Scientist: The target is the TubC N-terminal docking domain-containing protein from Dielma fastidiosa.

Target sequence: MTEKQFQNLLAAEAVVHREGGIWFKTNEGRFQCVSDGTLAELKASDIVRKICSKDKIIEMIDRVGFITVIQAPNEKVRKEFYQQAMDKYDELEWIRVIKTAYLHGQDQRLQPYEEAYAKQAANYFHGEAAYLLNLPFSSIEAYIGEKVTSDDW

Starting binder sequence: MSRKVRRKLRKYARQARRKFKKFERVKDKDKKFSIRHKFKKIVKKFKKYAKANGVDYKGNRDFRYMKRLAKRIKKVLAPLG

Backbone model:
């Protein structure tokens, strides 16, 4: 994020932290982590972008059932594809990482590196959803699961 | 049901049909998913208005029409991811 964009951030605005999930600006100027409540000072270089809109997060949750998983010929390439997905800082790609790890966990072939990537992606996607929907971070996985299994039109 | 309520429900169904037509025209999958989202919002408005006016929308002809369009949208999107 540019220094100008950073200086223009208002209280209650939330951002995508380069390494630390979703944070929002408090009234006193420090940022608070959505997932664990940690308070810290941030710099413009710590921030990738502002979070998406509430309408967008709802759209992405509605799309979860359609998003395909990562396909790779071996673990070395799969790890590269996980990293490339995380480097996008994109809601669709975070969902793809989460779904891939979930599928592999169900097949009893989940690798430790996959679990680590899935925790990172969930810290981002569930953090955005929690903040935008005003729900506890810990409740988001169940909320998304309910929405995905519902065919409510 | 009153004539006014029936007319408004028909207007929502026509709005949904217009979104479905746009859905058919666009080729970009991200745009298709965005249009699907807008289509779902119209269906939600239909349901809300029907409930507010004591109408059981599940038996309503316009609702069943929109439901058929929704099924066609799902079928088109299933292979795209």
């Amino acid at each position: 994020m540019t220094e100008k964009q950073f200086q223009n951030l208002l209280a209650a605005e939330a951002v995508v932290h380069r390494e630390g999930g979703i944070w929002f600006k408090t009234n006193e100027g420090r940022f608070q982590c959505v997932s664990d409540g940690t308070l810290a000072e941030l710099k413009a270089s710590d921030i990738v972008r502002k979070i998406c809109s509430k309408d967008k997060i709802i759209e992405m949750i509605d799309r979860v059932g359609f998003i395909t998983v990562i396909q790779a010929p071996n673990e070395k390439v799969r790890k590269e594809f996980y990293q490339q997905a995380m480097d996008k800082y994109d809601e669709l790609e975070w969902i793809r990482v989460i779904k891939t790890a979930y599928l592999h966990g169900q097949d009893q072939r989940l690798q430790p590196y996959e679990e680590a990537y899935a925790k990172q992606a969930a810290n981002y996607f569930h953090g955005e959803a929690a903040y935008l929907l005003n729900l506890p971070f810990s409740s988001i996985e169940a909320y998304i699961g309910e929405k995905v299994t519902s065919d409510d039109w | 049901m009153s004539r006014k309520v029936r007319r408004k429900l028909r207007k929502y169904a026509r709005q949904a049909r217009r979104k479905f037509k746009k859905f058919e025209r666009v080729k970009d999958k991200d745009k298709k998913f965005s249009i699907r989202h807008k289509f779902k919002k119209i269906v939600k408005k239909f349901k809300k208005y029907a409930k507010a006016n004591g109408v059981d929308y599940k038996g309503n002809r316009d609702f069943r029409y929109m439901k058929r369009l929704a099924k066609r949208i799902k079928k088109v999107l299933a292979p795209l991811g």

Colleague: Every structure and binding effect we discuss is a computational prediction, not a measurement.

Scientist: With the starting design as the reference, does Lys44→Arg damage binding to the target?

Colleague: It does; predicted binding suffers, so the reference stays. Lys44, on the binder's second helix, has no steady contact, and arginine only grazes the target's Asp62. The charges are complementary, but no salt bridge forms, and the contacts don't explain the decline.

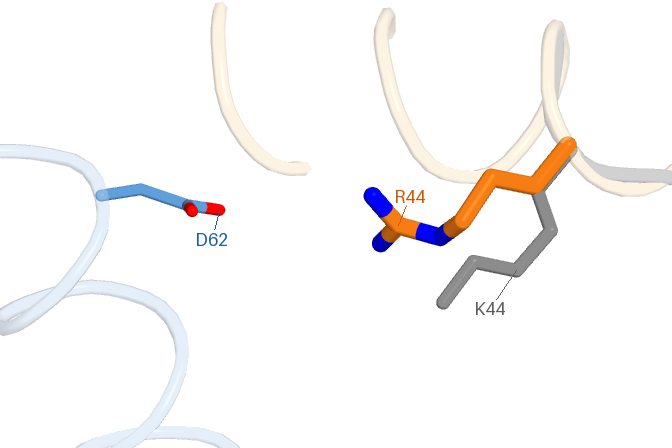
Lys44→Arg near the target's Asp62, with the old side chain in gray, the new one in orange and target residues in blue. Here and below, any dashes link polar atoms that lie close in one sampled model; the description keeps to bonds found in a majority of the models.

Scientist: What's the effect of Phe39→Met with Leu77→Phe?

Colleague: Negative, and strongly so in the prediction, which finds no reliable bound arrangement. In the reference, Phe39 on the second helix brushes the target's Trp153, and Leu77 on the third rests against its Phe66. Losing one ring or crowding in another could spoil the fit, but we can't tell which matters. Neither edit is kept.

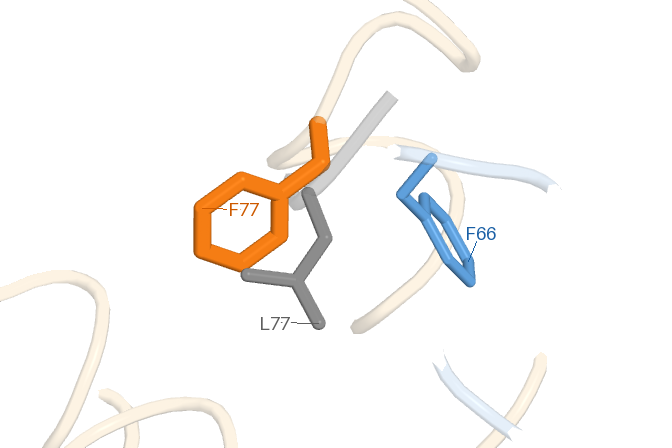
Leu77→Phe beside the target's Phe66, with the variant laid onto the reference's pose.

Scientist: Does Gly81→Phe loosen the binder's hold on the target?

Colleague: Yes, the predicted hold is greatly reduced, and the edit is dropped. Gly81 ends the binder's chain, lightly touching the target's Arg63, Phe66, Ile67 and Thr68. With phenylalanine there, the binder can't be placed with confidence. Glycine has no side chain, so perhaps this spot lacks room for a ring.

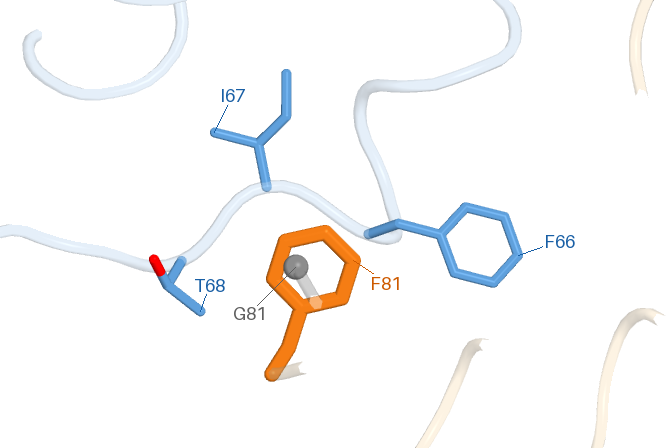
Gly81→Phe with the target's Phe66, Ile67 and Thr68.

Scientist: Is the variant with Arg36→Tyr and Ala70→Val worse at binding than the reference?

Colleague: Yes, it's predicted to be worse, and we set it aside. Arg36, on the second helix, hydrogen-bonds to the backbone of the target's Asp62 and lies against Phe66. The stiffer tyrosine loses that bond and only skims Phe66. On the third helix, valine meets the target's Trp153 as alanine does. The binder's Lys29 also leaves the like-charged Arg63 of the target, which ought to help. I suspect position 36, though the edits aren't separated.

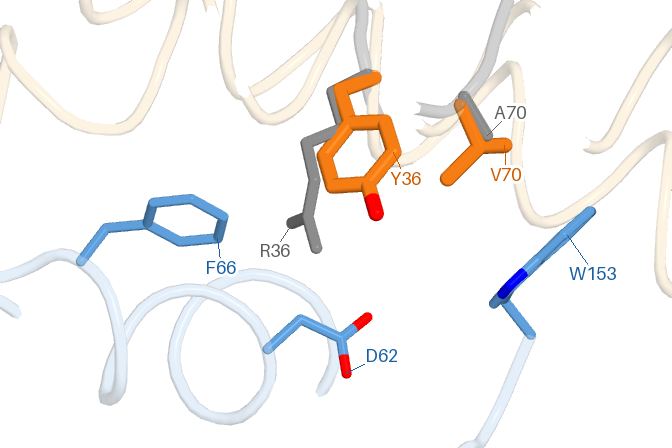
Arg36→Tyr and Ala70→Val with the target's Asp62, Phe66 and Trp153.

Scientist: Does Asp30→Arg together with Arg36→Ser weaken binding?

Colleague: Yes, severely, according to the prediction, so the reference stands. No dependable complex emerges. Asp30, on the second helix, forms a salt bridge with the target's Arg63, and arginine would turn that attraction into repulsion. Serine is probably too short to replace Arg36 against the target's Phe66. Either could be responsible.

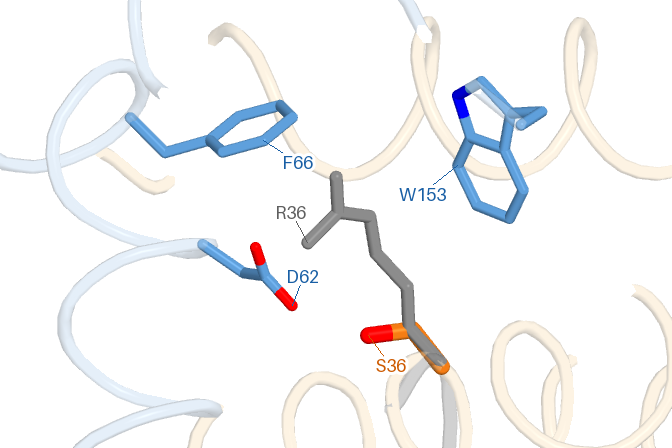
Arg36→Ser with the target's Asp62, Phe66 and Trp153, the variant laid onto the reference's pose.

Scientist: Assess whether Asp30→Gln with Gly81→Tyr damages binding.

Colleague: It does; computed binding suffers badly, and both are discarded. The binder has no convincing placement. Neutral glutamine can't keep the salt bridge to the target's Arg63, and tyrosine puts another ring at the chain's end. Since phenylalanine there is enough to upset the complex, this round says little about glutamine itself.

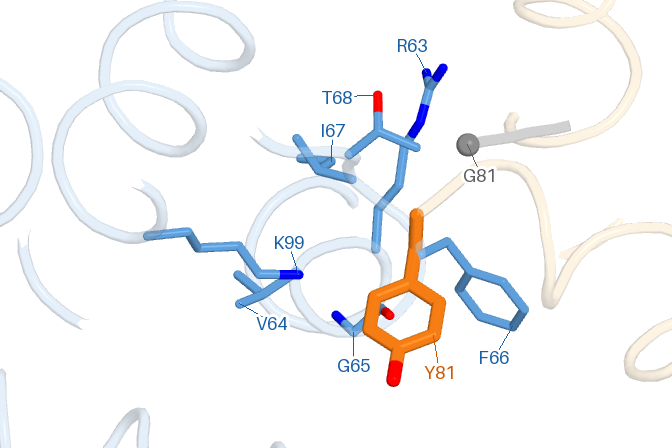
Gly81→Tyr among target residues including Arg63, Phe66, Ile67 and Thr68, with the variant laid onto the reference's pose.

Scientist: And the effect of Arg36→Leu on its own?

Colleague: Negative, by a large predicted margin, so it isn't kept. The bound arrangement becomes uncertain. Leucine might seem a good partner for the target's Phe66, but it is shorter than arginine, is branched, and its side chain can't hydrogen-bond to the Asp62 backbone. Being hydrophobic is apparently not enough here.

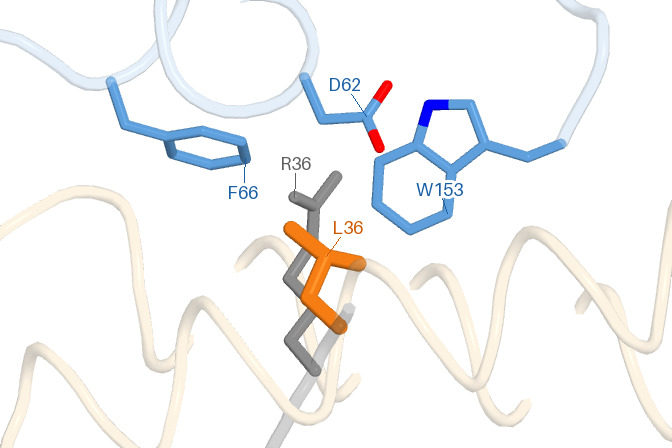
Arg36→Leu with the target's Asp62, Phe66 and Trp153.

Scientist: Does Phe23→Leu with Arg36→Met reduce how well the binder holds on?

Colleague: No, the predicted hold becomes firmer, and this is the new reference. Position 23, on the first helix, has no steady target contact either way. Met36 gives up the backbone hydrogen bond but nestles against the target's Asp62, Phe66 and Trp153. Elsewhere, the binder's Lys40 now presses on the target's Asp62, Ile73 meets Trp153, and Lys74 trades its contact with Phe66 for a salt bridge to Asp151.

Scientist: Why might methionine differ from leucine?

Colleague: Like arginine, it is long, unbranched and flexible, so it may thread between those target residues in a way leucine, tyrosine and serine can't. That is an inference, and Leu23 may contribute too.

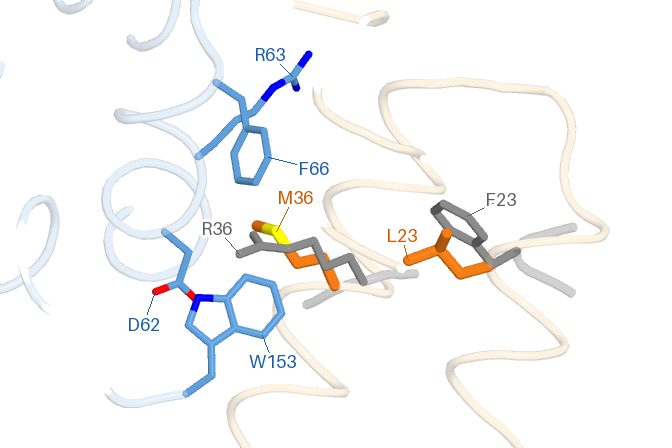
Arg36→Met and Phe23→Leu, shown with the target's Asp62, Arg63, Phe66 and Trp153.

Scientist: Is the Lys40→Arg variant a worse binder than this reference?

Colleague: No, it's predicted to be better, and it becomes the reference. On the second helix, both residues form a salt bridge with the target's Asp62 and lie against Asp62 and Trp153. The contacts alone don't explain the gain, but arginine's broad, flat charged group may be better at pairing with a carboxylate while resting on an aromatic ring.

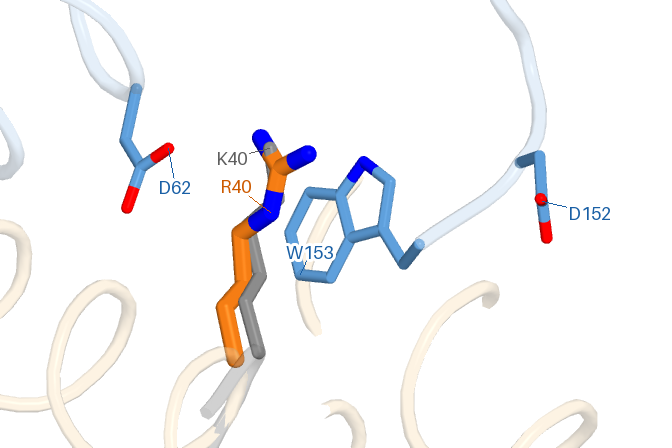
Lys40→Arg with the target's Asp62, Asp152 and Trp153.

Scientist: Does Ser34→His with His37→Tyr weaken binding?

Colleague: Yes, the prediction says it does, and neither is carried forward. Both sit on the second helix. Ser34 hardly reaches the target's Glu59, whereas histidine touches it and hydrogen-bonds to it. In this reference, His37 hydrogen-bonds to the target's Asp55 and Asp62 and leans on Ile58 and Glu59. Tyrosine adds packing against Asp55 and keeps the rest, except for the Asp62 bond. The binder's Lys41 also loses its salt bridge to Asp55. Those losses may outweigh the additions.

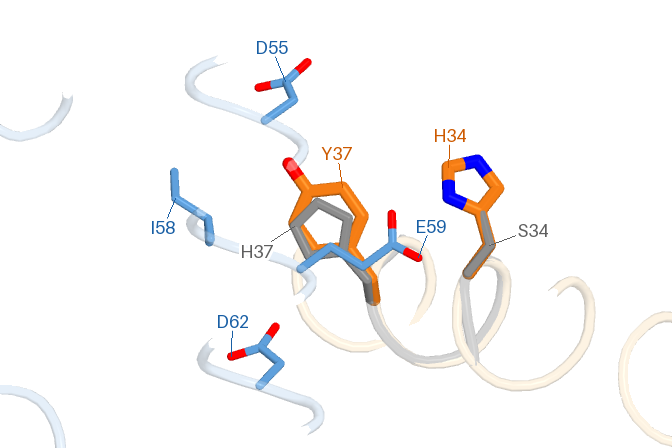
His37→Tyr and Ser34→His with the target's Asp55, Ile58, Glu59 and Asp62.

Scientist: Would you say Glu24→Leu damages binding?

Colleague: It doesn't; predicted binding is about the same, so the reference is unchanged. Position 24 is on the first helix, and neither residue steadily contacts the target. That is probably why swapping a charge for a hydrophobic group matters so little.

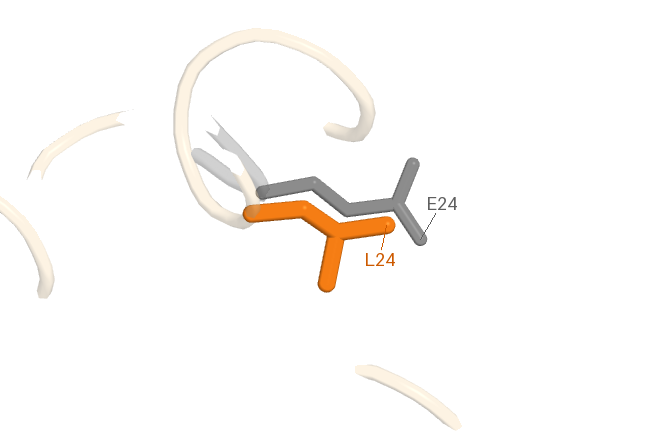
Glu24→Leu, with no target residue close enough to be drawn.

Scientist: What does His37→Glu do to binding?

Colleague: Harm, and a great deal of it in the prediction, so His37 stays. No trustworthy complex is found. Glutamate would put a negative charge among the target's Asp55, Glu59 and Asp62, presumably replacing histidine's hydrogen bonds with repulsion.

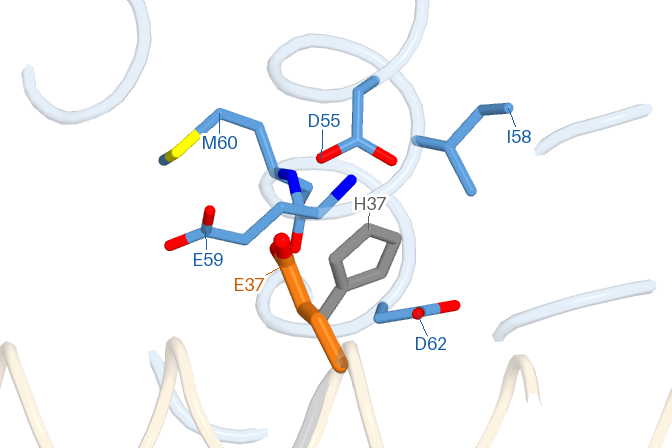
His37→Glu with the target's Asp55, Ile58, Glu59, Met60 and Asp62, the variant laid onto the reference's pose.

Scientist: Do Phe33→Thr and Val43→Ile together reduce the hold?

Colleague: Yes, the modelled hold falls sharply, and the binder's position is left in doubt. Both edits are on the second helix. Phe33 lies against the target's Arg63 and Phe66, a surface that small, polar threonine is unlikely to cover. Val43 touches the target's Trp153, where isoleucine adds bulk. The round can't apportion blame, and both are dropped.

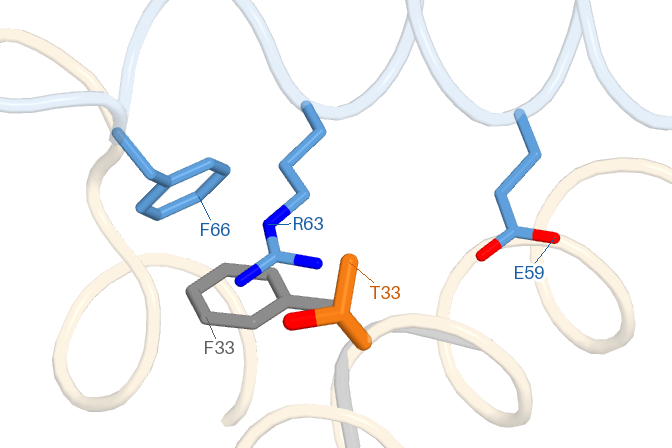
Phe33→Thr with the target's Glu59, Arg63 and Phe66, the variant laid onto the reference's pose.

Scientist: Is Phe33→Leu alone worse than the reference?

Colleague: Yes, far worse as computed, with no settled way of binding, so we keep Phe33. Leucine is still hydrophobic but has no ring. Together with the threonine variant, this suggests that the target's Arg63 and Phe66 favor a broad aromatic face.

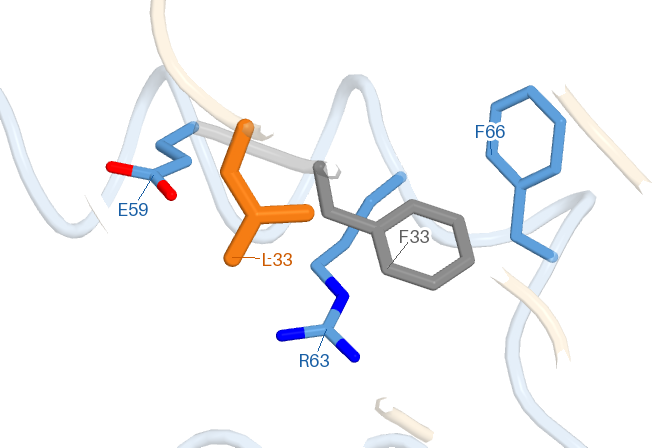
Phe33→Leu with the target's Glu59, Arg63 and Phe66.

Scientist: Does Asp30→Glu weaken binding?

Colleague: Yes, it's expected to, and Asp30 remains. Glutamate still forms the salt bridge with the target's Arg63, so the contacts offer no clear reason. Its extra length and flexibility may make the same pairing less favorable.

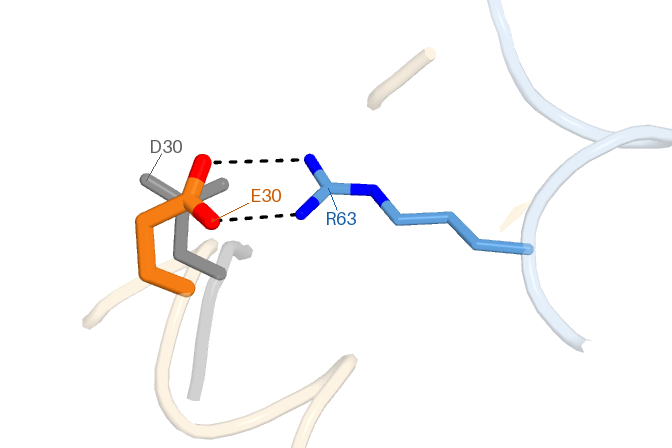
Asp30→Glu with the target's Arg63.

Scientist: Assess whether Lys44→Arg, made on the current reference, damages binding.

Colleague: It doesn't; predicted binding improves, giving a new reference. Lys44 here only brushes the target's Ile58 and Asp62, while arginine forms a salt bridge with Asp62. The binder's Met36 also gains contact with the target's Arg63. The same edit is unfavorable in the starting design, so the intervening edits at 23, 36 and 40 may position the helix so that arginine can reach its partner.

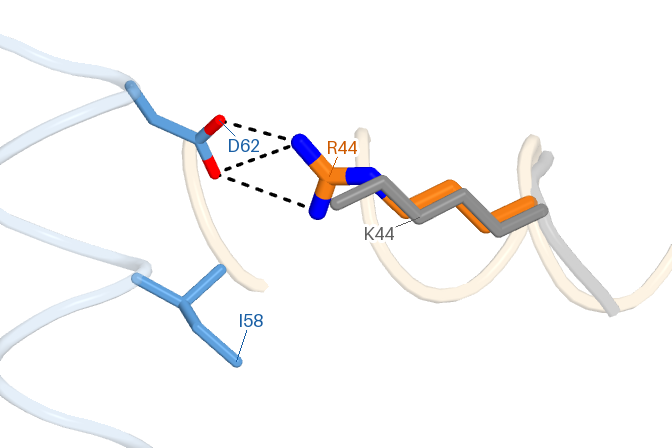
Lys44→Arg with the target's Ile58 and Asp62.

Scientist: What's the effect of Arg44→Lys with Lys74→Ala?

Colleague: Negative. The predicted loss is large, no credible complex remains, and the reference stands. Arg44 pairs with the target's Asp62, while Lys74, on the third helix, pairs with Asp151 and lies along Trp153. Restoring Lys44 only returns us to the previous reference, which does form a modelled complex. That points to Lys74→Ala for the collapse, probably because alanine has neither the charge nor the reach.

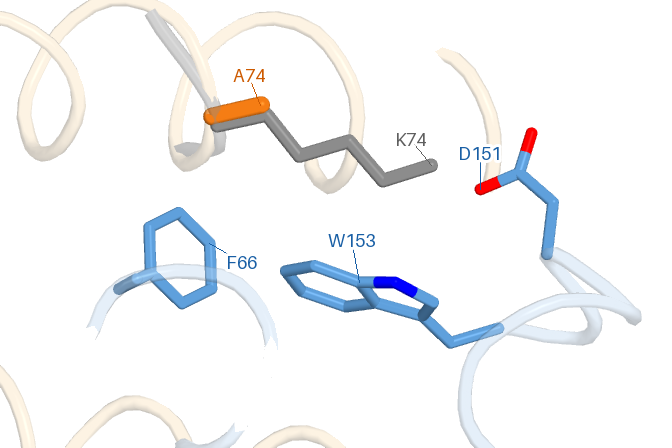
Lys74→Ala with the target's Phe66, Asp151 and Trp153, the variant laid onto the reference's pose.

Scientist: Which design is best overall?

Colleague: The one carrying Phe23→Leu, Arg36→Met, Lys40→Arg and Lys44→Arg. It is predicted to bind far better than the starting design, with a confidently modelled interface.

Its sequence is: MSRKVRRKLRKYARQARRKFKKLERVKDKDKKFSIMHKFRKIVRKFKKYAKANGVDYKGNRDFRYMKRLAKRIKKVLAPLG

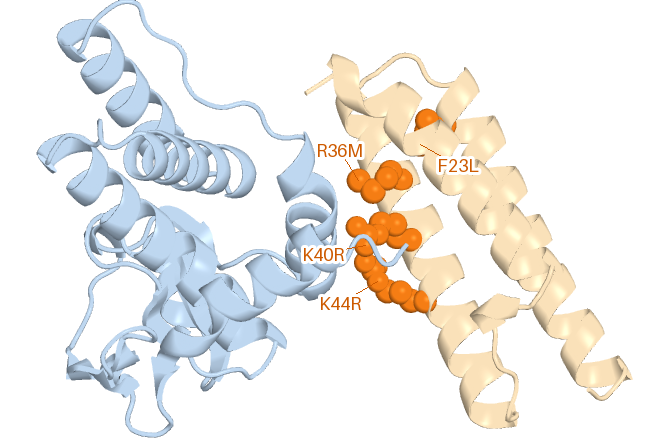
The whole final complex, with the target in pale blue, the binder in pale orange and side chains that differ from the start as orange spheres.

Scientist: So what does this target want from a binder?

Colleague: The predictions favor close packing around its Phe66 and Trp153, supplied by the binder's second and third helices. That means an aromatic ring at 33 and a long, flexible side chain at 36, with methionine in the best design. The binder's Leu77 also covers Phe66, while Phe39, Ala70 and Ile73 surround Trp153, though none of these is tested alone.

They also favor complementary charges and hydrogen bonds. The target's Asp62 takes arginine at 40, and at 44 once the other edits are present, while His37 links it to Asp55. The binder's Lys41, Lys47 and Lys74 pair with the target's Asp55, Asp152 and Asp151, respectively. The target's positive Arg63 prefers aspartate to glutamate at 30.

They count against an acid at 37, leucine at 33 or 36, a bulky ring at 81 and trimming Lys74 to alanine. Even an edit that keeps the charge can help or hurt, depending on its position and the residues around it.